# A nanobody against the sheet and helix of a sigma 54 modulation protein

The site on this sigma 54 modulation/S30EA-like ribosomal protein from Pseudomonadota poses a problem of mixed chemistry. Acidic, polar and hydrophobic side chains lie close together on a β-sheet beside a helix, and a binder has to cover the greasy ones without burying polar groups unpartnered.

Target sequence: MRIKISTDNSMDGSEGLANAIRDLVQNELTNLEDHISSIEVHLSNPVGGTKGETEKHCMLEARLKGQKPTVVTHTALTAEQAAKGAASKMKSSLGSILGKQGDDHQSIRGDLEG

Starting nanobody (VHH): QVQLVESGGGLVQAGDSLRLSCAASGRTSSIVLMAWFRQAPGKEREFVAAILRRSDSTYYADSVRGRFTISKDNAKNTVNLRMNSLKSEDTAIYYCAAGTASVIIMANLEGQVDYWGQGTQVTVSS

In silico complex, binder last:
Amino acid sequence: MRIKISTDNSMDGSEGLANAIRDLVQNELTNLEDHISSIEVHLSNPVGGTKGETEKHCMLEARLKGQKPTVVTHTALTAEQAAKGAASKMKSSLGSILGKQGDDHQSIRGDLEG
Amino acid sequence: QVQLVESGGGLVQAGDSLRLSCAASGRTSSIVLMAWFRQAPGKEREFVAAILRRSDSTYYADSVRGRFTISKDNAKNTVNLRMNSLKSEDTAIYYCAAGTASVIIMANLEGQVDYWGQGTQVTVSS
């Protein structure tokens, strides 16, 4: 599972922040990693303005192997909180997709069936 | 709420190029992606192309890959569709679409579109 981290020009990015975000996303999605080919994480300020704004925006784009991507977004007071919220939404969404495709022995939600 | 207005449709000959534009207004900060769909007479509406607002990611239907290019100008809240090498099969009403949900599954994109434009006609004569 490859995780790419990027920030837009309105946001300070650092290697420490990128590593923290990669770890958060990796940990949240670890139970699904055999199904995920790639994840892109995009961090920004919601208004595209200045450093130190009160909210941060995270967008995750994840691809299941051989499938079209799923995109999630979340806004929170810190980049880490935004990324964790987005990763949680992604986990739920991908778990639901995999459950509908058959047995969910490698998903995080084995008891949810349509 | 978001309003979408398409422009640039028209009558062209096969092999020609055409550029569609879509301007978004209202609560545009909520837009996660913008897309183009099209509907030919007697057919179901089909996906053409999509672009994410906050990344460089683009997606195309197989029937248009290599001929159509989607692009964006976030400062103007616009999305463009450059259509090259047009064929009679490309004749359709083209709809601009926007998705604002915090979770969008690209395989089901049409059902997750929150806002549609009125459509612009593209007619390709032989």

Numbering runs sequentially along each chain, not by an antibody scheme. All structures and effects here were computed, and real binding may differ.

At the start, the nanobody's CDR2 lay on the sheet face, while CDR3 made backbone hydrogen bonds with the target's P69, V71 and T73. Every mutation was in the nanobody, and each variant was built on and compared with the working design, the best so far.

## The helix and the sheet face

I105->Q, in CDR3, was predicted to strengthen binding and became the working design. Isoleucine had only packed against the target's I97. Glutamine kept that contact and added a hydrogen bond to the target's S93, so it probably suited a helix surface that is part greasy and part polar. Elsewhere, the binder's R54 lost contact with the target's M59.

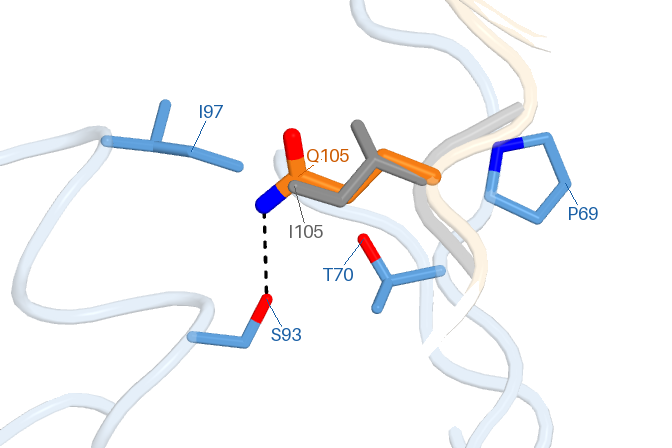
I105->Q near the target's S93 and I97, with the old side chain gray, the new one orange and target residues blue. These views use one predicted model apiece and draw its polar contacts as dashes; a bond that most other predictions lack is treated as absent in the text.

R54->M, in CDR2, left predicted binding about the same and was not kept. Arginine had hydrogen-bonded to the target's S44 and packed on P46 and H57, whereas methionine lay against H42, H57 and M59. Nonpolar contact may have offset the lost bond.

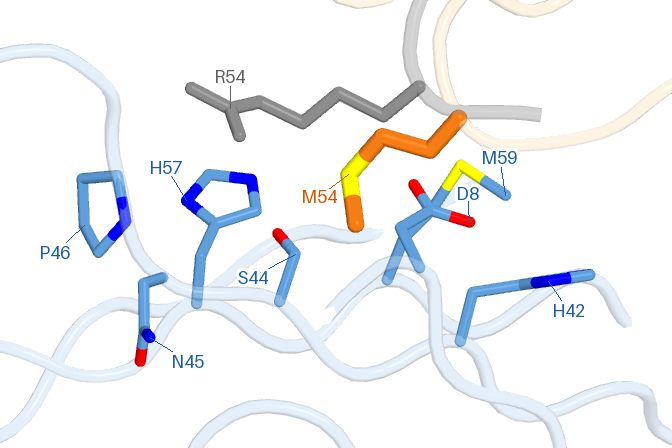
R54->M among the target's H42, S44, P46, H57 and M59.

## Around the CDR3 strand

With M106->W, predicted binding was far weaker. Methionine had rested on the target's P69 and bonded to it through the backbone. The tryptophan variant could not be placed reliably, so the cause is uncertain, though its double ring may be too bulky here.

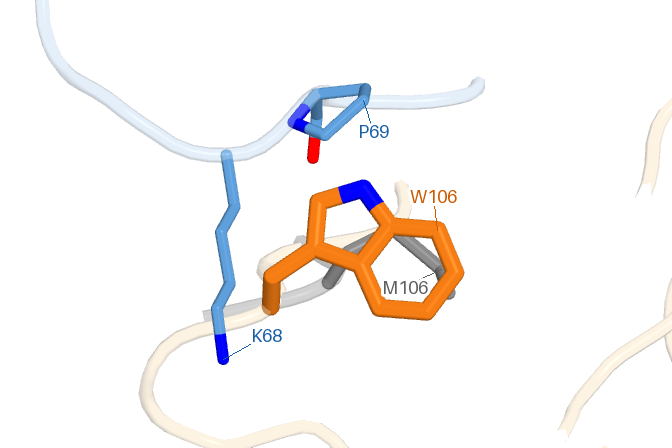
M106->W laid onto the earlier pose, beside the target's K68 and P69.

Y59->N/I104->R also ranked far lower. In CDR2, Y59 had hydrogen-bonded to the target's E61 and packed on P69, while I104 in CDR3 had paired its backbone with the target's V71. No dependable complex emerged, and the two mutations' effects could not be separated.

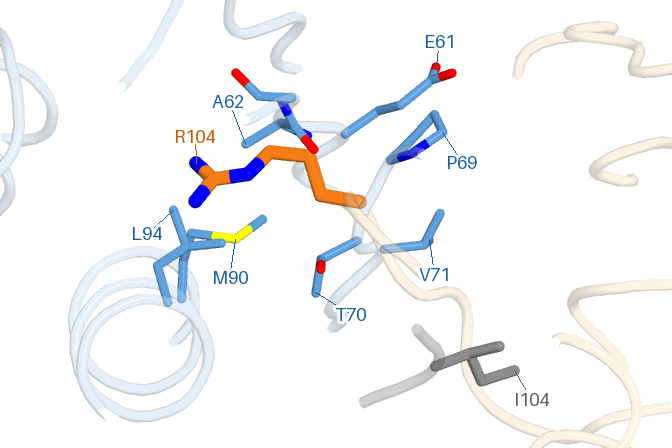
I104->R laid onto the earlier pose, near the target's E61, P69, T70 and V71.

Y59->L was predicted to weaken binding. Leucine touched the target's K68 but gave up both the bond to E61 and the packing on P69. Tyrosine probably fits because it offers a ring to the proline and a hydroxyl to the carboxylate.

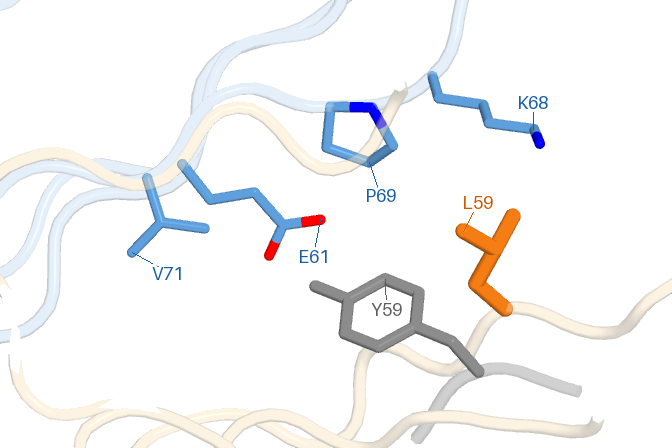
Y59->L with the target's E61, K68, P69 and V71.

For S102->Y/I104->Q, predicted binding fell sharply. Both positions had made backbone bonds to the target's strand, at T73 and V71, and S102 had also bonded to the target's K89. The variant had no trustworthy pose. Either added bulk at 102 or polarity at 104 could have disturbed the pairing.

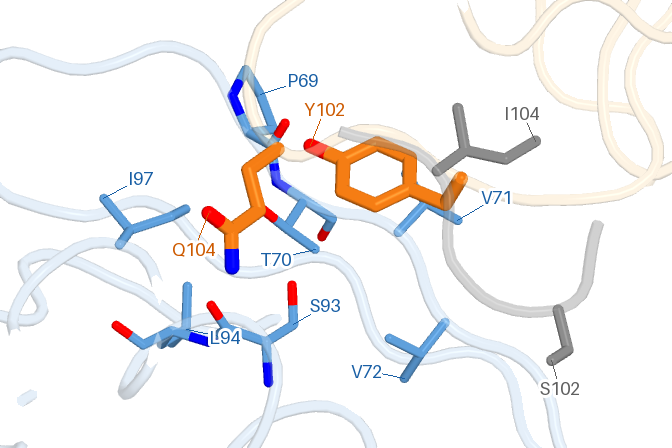
S102->Y/I104->Q laid onto the earlier pose, near the target's P69 to V72 and S93.

## CDR2 and the acidic patch

R54->M/S57->K ranked higher and became the working design. Serine had hydrogen-bonded to the target's E61, but the longer, positive lysine formed salt bridges with both E40 and E61 and lay against M59. The binder's M54 packed on the target's P46 and H57, with a backbone hydrogen bond to S44, while V32 in CDR1 lost its packing on the target's T73. Since R54->M alone had been neutral, the gain most likely came from lysine complementing the acidic pair.

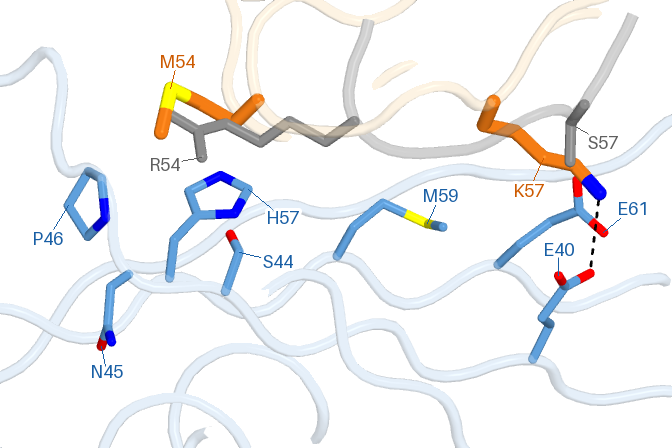
R54->M/S57->K with the target's E40, S44, P46, H57, M59 and E61.

M54->Y/Y59->K/I104->N/A107->M was predicted to weaken binding greatly. The original residues had contacted the target at S44, P46 and H57 (from 54), E61 (from 59), V71 (from 104) and K68 (from 107). With no credible pose, no single cause could be identified, although this variant again removed Y59 and made 104 polar.

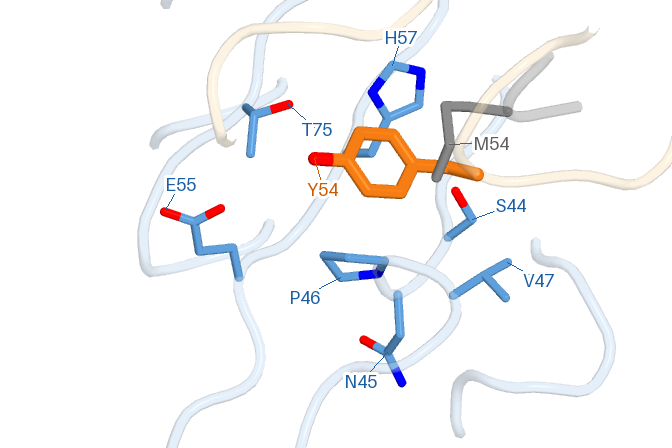
M54->Y near the target's S44, P46 and H57.

S55->A/I104->F made little difference to the ranking and was set aside. Position 55 shifted its contact from the target's H42 to M59, and phenylalanine kept the backbone bond to the target's V71. A larger residue was thus tolerated at 104, perhaps because it was still hydrophobic.

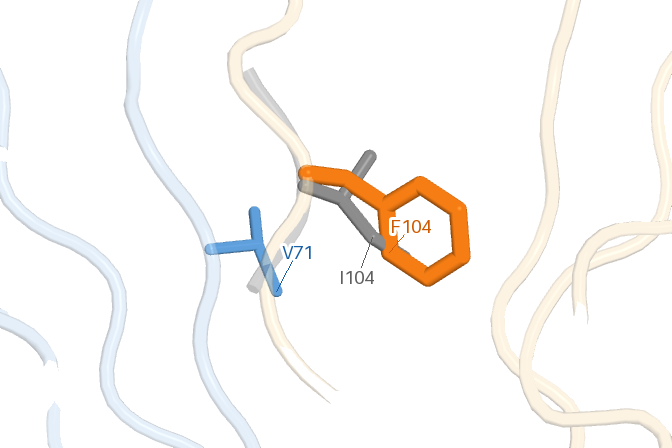
I104->F beside the target's V71.

## CDR1

S30->R left predicted binding essentially unchanged and was not adopted. Neither residue made lasting contact with the target, so the added charge apparently had no partner.

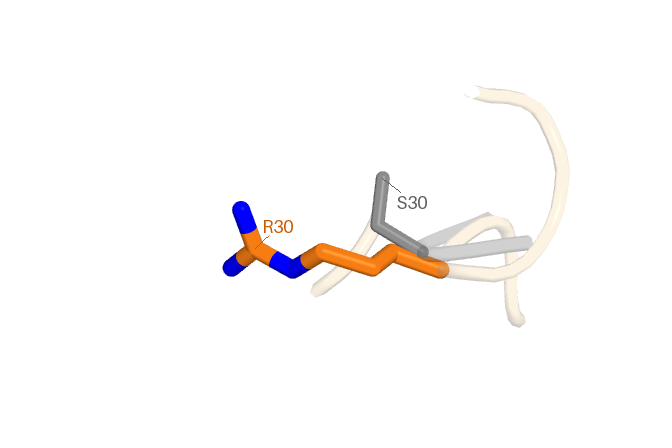
S30->R, with no target residue close enough to be drawn.

V32->Q likewise ranked level with the working design and was dropped. Valine had only grazed the target's T73, and glutamine hydrogen-bonded to it. A bond at the rim may gain little over the bonds to water that it replaces.

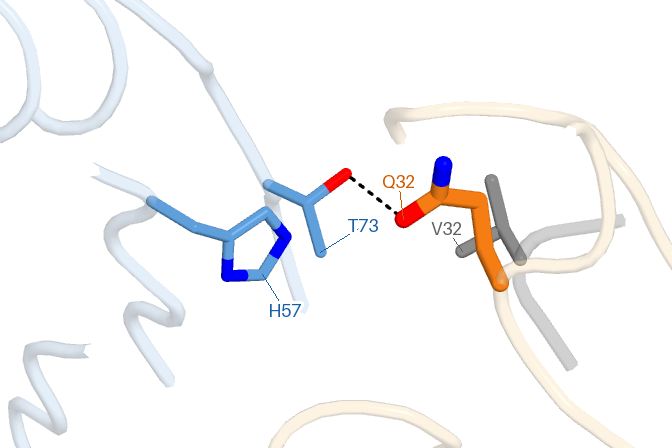
V32->Q near the target's H57 and T73.

## CDR2 and CDR3 together

Predicted binding was stronger with M54->V/S55->T/S102->D/M106->F, and all four mutations were carried forward. In CDR2, valine stayed on the target's P46 and H57 without the bond to S44, and threonine added M59 to serine's contact with H42.

In CDR3, aspartate kept the backbone bond to the target's T73 and replaced the hydrogen bond to K89 with a salt bridge and packing. Phenylalanine retained methionine's hold on P69 and also reached V71. The binder's I104 now packed on that valine too, while A107 left the target's K68. Fuller hydrophobic cover and the new charge pair could both have helped, but no mutation was isolated.

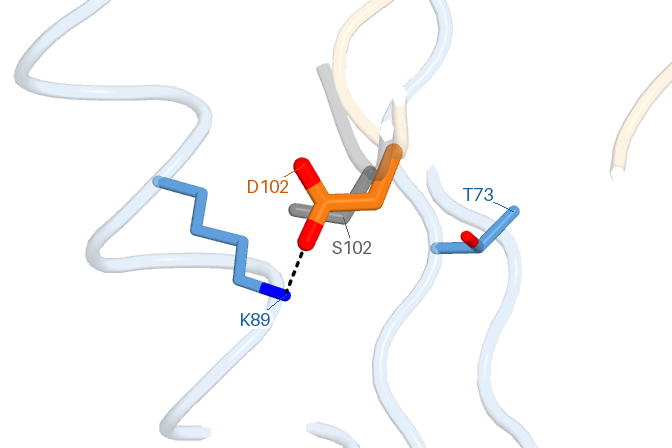
S102->D with the target's T73 and K89.

V54->I/T55->N/D102->E/Q105->V ranked lower. Isoleucine traded the target's P46 for M59, and asparagine kept H42 but lost M59. Glutamate held the salt bridge to K89 without packing against it. Valine touched I97 but could not bond to S93, and the binder's I104 stopped packing on the target's V71. Losing the S93 bond is a plausible contributor, given the earlier gain from glutamine, but the other changes may have mattered too.

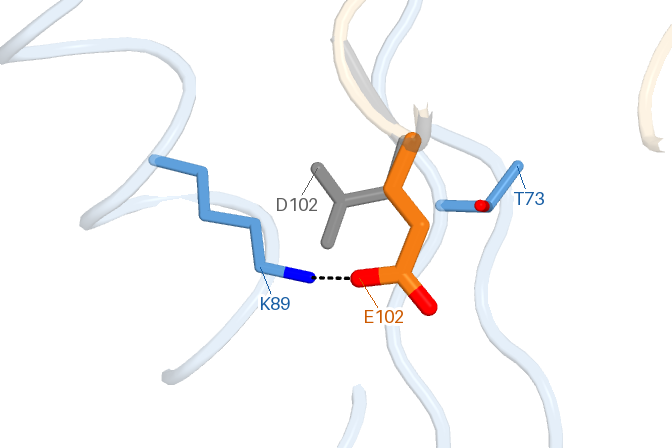
D102->E with the target's T73 and K89.

V32->T/L52->Q/D102->N/I104->V gave much weaker predicted binding. Threonine made no stable contact where valine had brushed the target's T73, and asparagine exchanged the K89 salt bridge for a further hydrogen bond to T73. L52, in CDR2, had covered the target's M59 and V71, but glutamine reached only M59. The shorter V104 kept its backbone bond to V71 yet lost the packing. Although the binder's Y59 gained contact with V71, thinner cover of that valine may explain part of the drop.

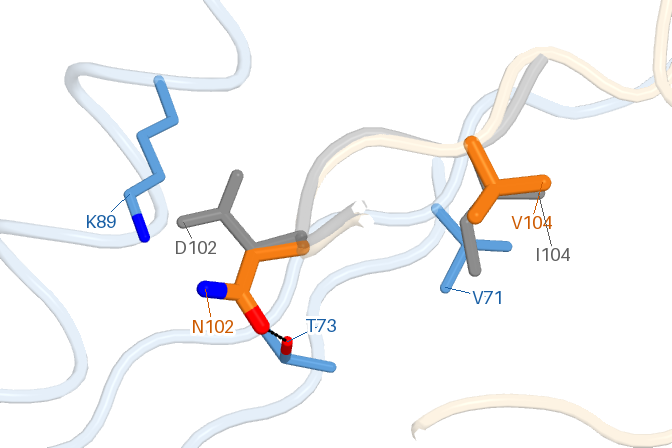
D102->N/I104->V with the target's V71, T73 and K89.

F106->Y was predicted to weaken binding. Tyrosine made the same backbone bond to the target's P69 and the same packing on P69 and V71, so the contacts did not explain the result. Its hydroxyl may have been shielded from water without finding a partner.

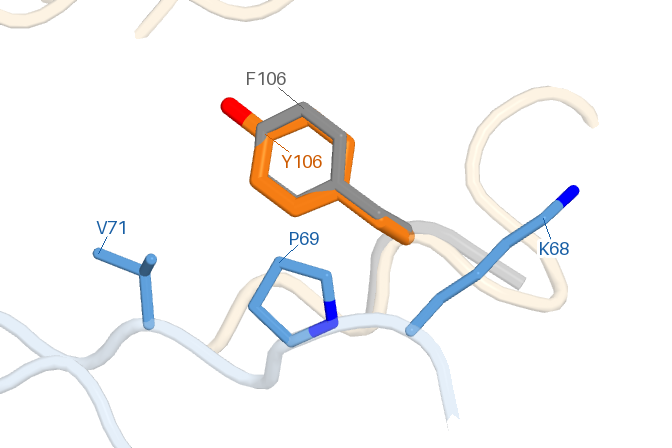
F106->Y near the target's K68, P69 and V71.

L52->W/T55->A ranked far lower. Tryptophan still covered the target's M59 and V71 and extended to T73, but alanine lost H42 and scarcely reached M59. The binder's I104 also lost its packing on the target's V71. Alanine at 55 had been tolerated in an earlier combination, so crowding by tryptophan is the likelier, though unproven, cause.

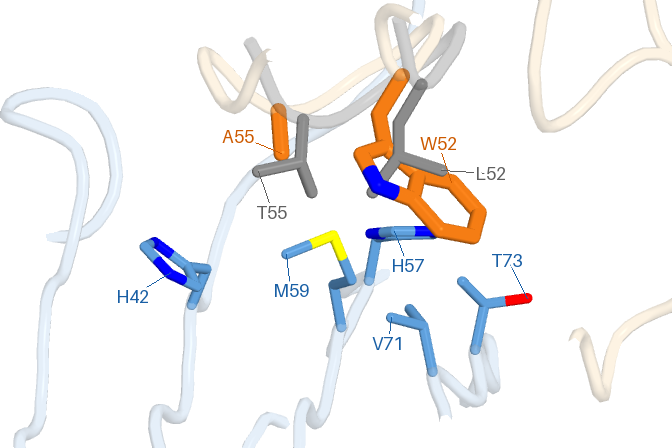
L52->W/T55->A with the target's H42, H57, M59, V71 and T73.

With D102->N/V103->L, predicted binding barely changed, and the working design stayed. Asparagine again gave up the target's K89 for an extra bond to T73. At 103 in CDR3, leucine kept valine's contact with V72 but touched S93 in place of K89. The salt bridge therefore looked dispensable, at least alongside L103, suggesting that the earlier large drop involving D102->N arose mainly from its companion mutations.

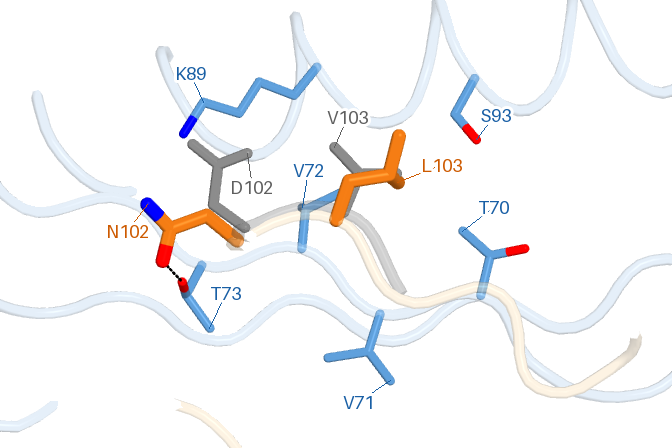
D102->N/V103->L with the target's V72, T73, K89 and S93.

L52->R was predicted to weaken binding severely. Leucine had sat on the target's M59 and V71, and the arginine variant yielded no convincing complex. Despite the glutamates nearby, a long charged side chain probably suited this hydrophobic spot poorly.

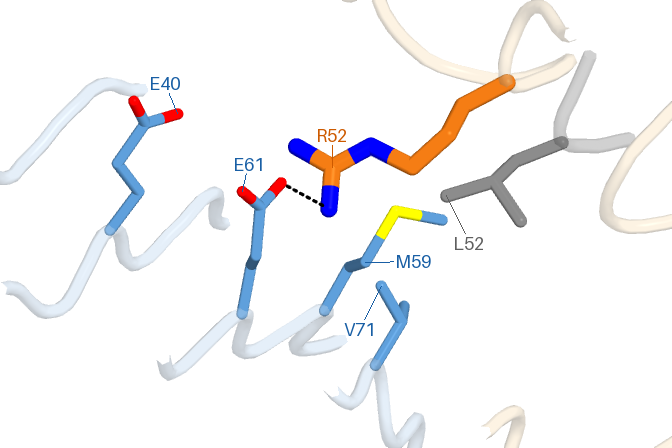
L52->R near the target's E40, M59, E61 and V71.

## What the target wants

The best design carried R54->V/S55->T/S57->K/S102->D/I105->Q/M106->F. It ranked far higher than the start, with a confidently modelled interface.

Final sequence: QVQLVESGGGLVQAGDSLRLSCAASGRTSSIVLMAWFRQAPGKEREFVAAILRVTDKTYYADSVRGRFTISKDNAKNTVNLRMNSLKSEDTAIYYCAAGTADVIQFANLEGQVDYWGQGTQVTVSS

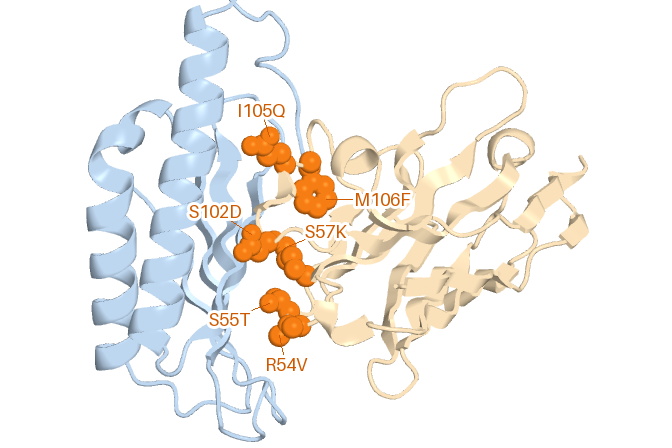
The final complex, with the target pale blue, the binder pale orange and side chains that differ from the start as orange spheres.

The predictions favor a CDR3 whose positions 102, 104 and 106 pair through the backbone with the target's T73, V71 and P69. Around that pairing, they favor hydrophobic cover of the target's V71: leucine at 52, isoleucine at 104 (phenylalanine was tolerated) and phenylalanine at 106. Position 103 took valine or leucine against the target's V72.

The favored polar groups each have a partner: lysine at 57 for the target's E40 and E61, tyrosine at 59 for E61, and glutamine at 105 for S93. A small polar residue suits 102, although the bridge to the target's K89 seems optional. Valine at 54 and threonine at 55 fit the sheet face, without being shown to be required, and the CDR1 mutations tried alone offered nothing.

The predictions argue against arginine at 52, tryptophan or tyrosine at 106, and replacing Y59. Tryptophan or glutamine at 52, and polar or shorter residues at 104, also look risky, though these were seen only in combinations.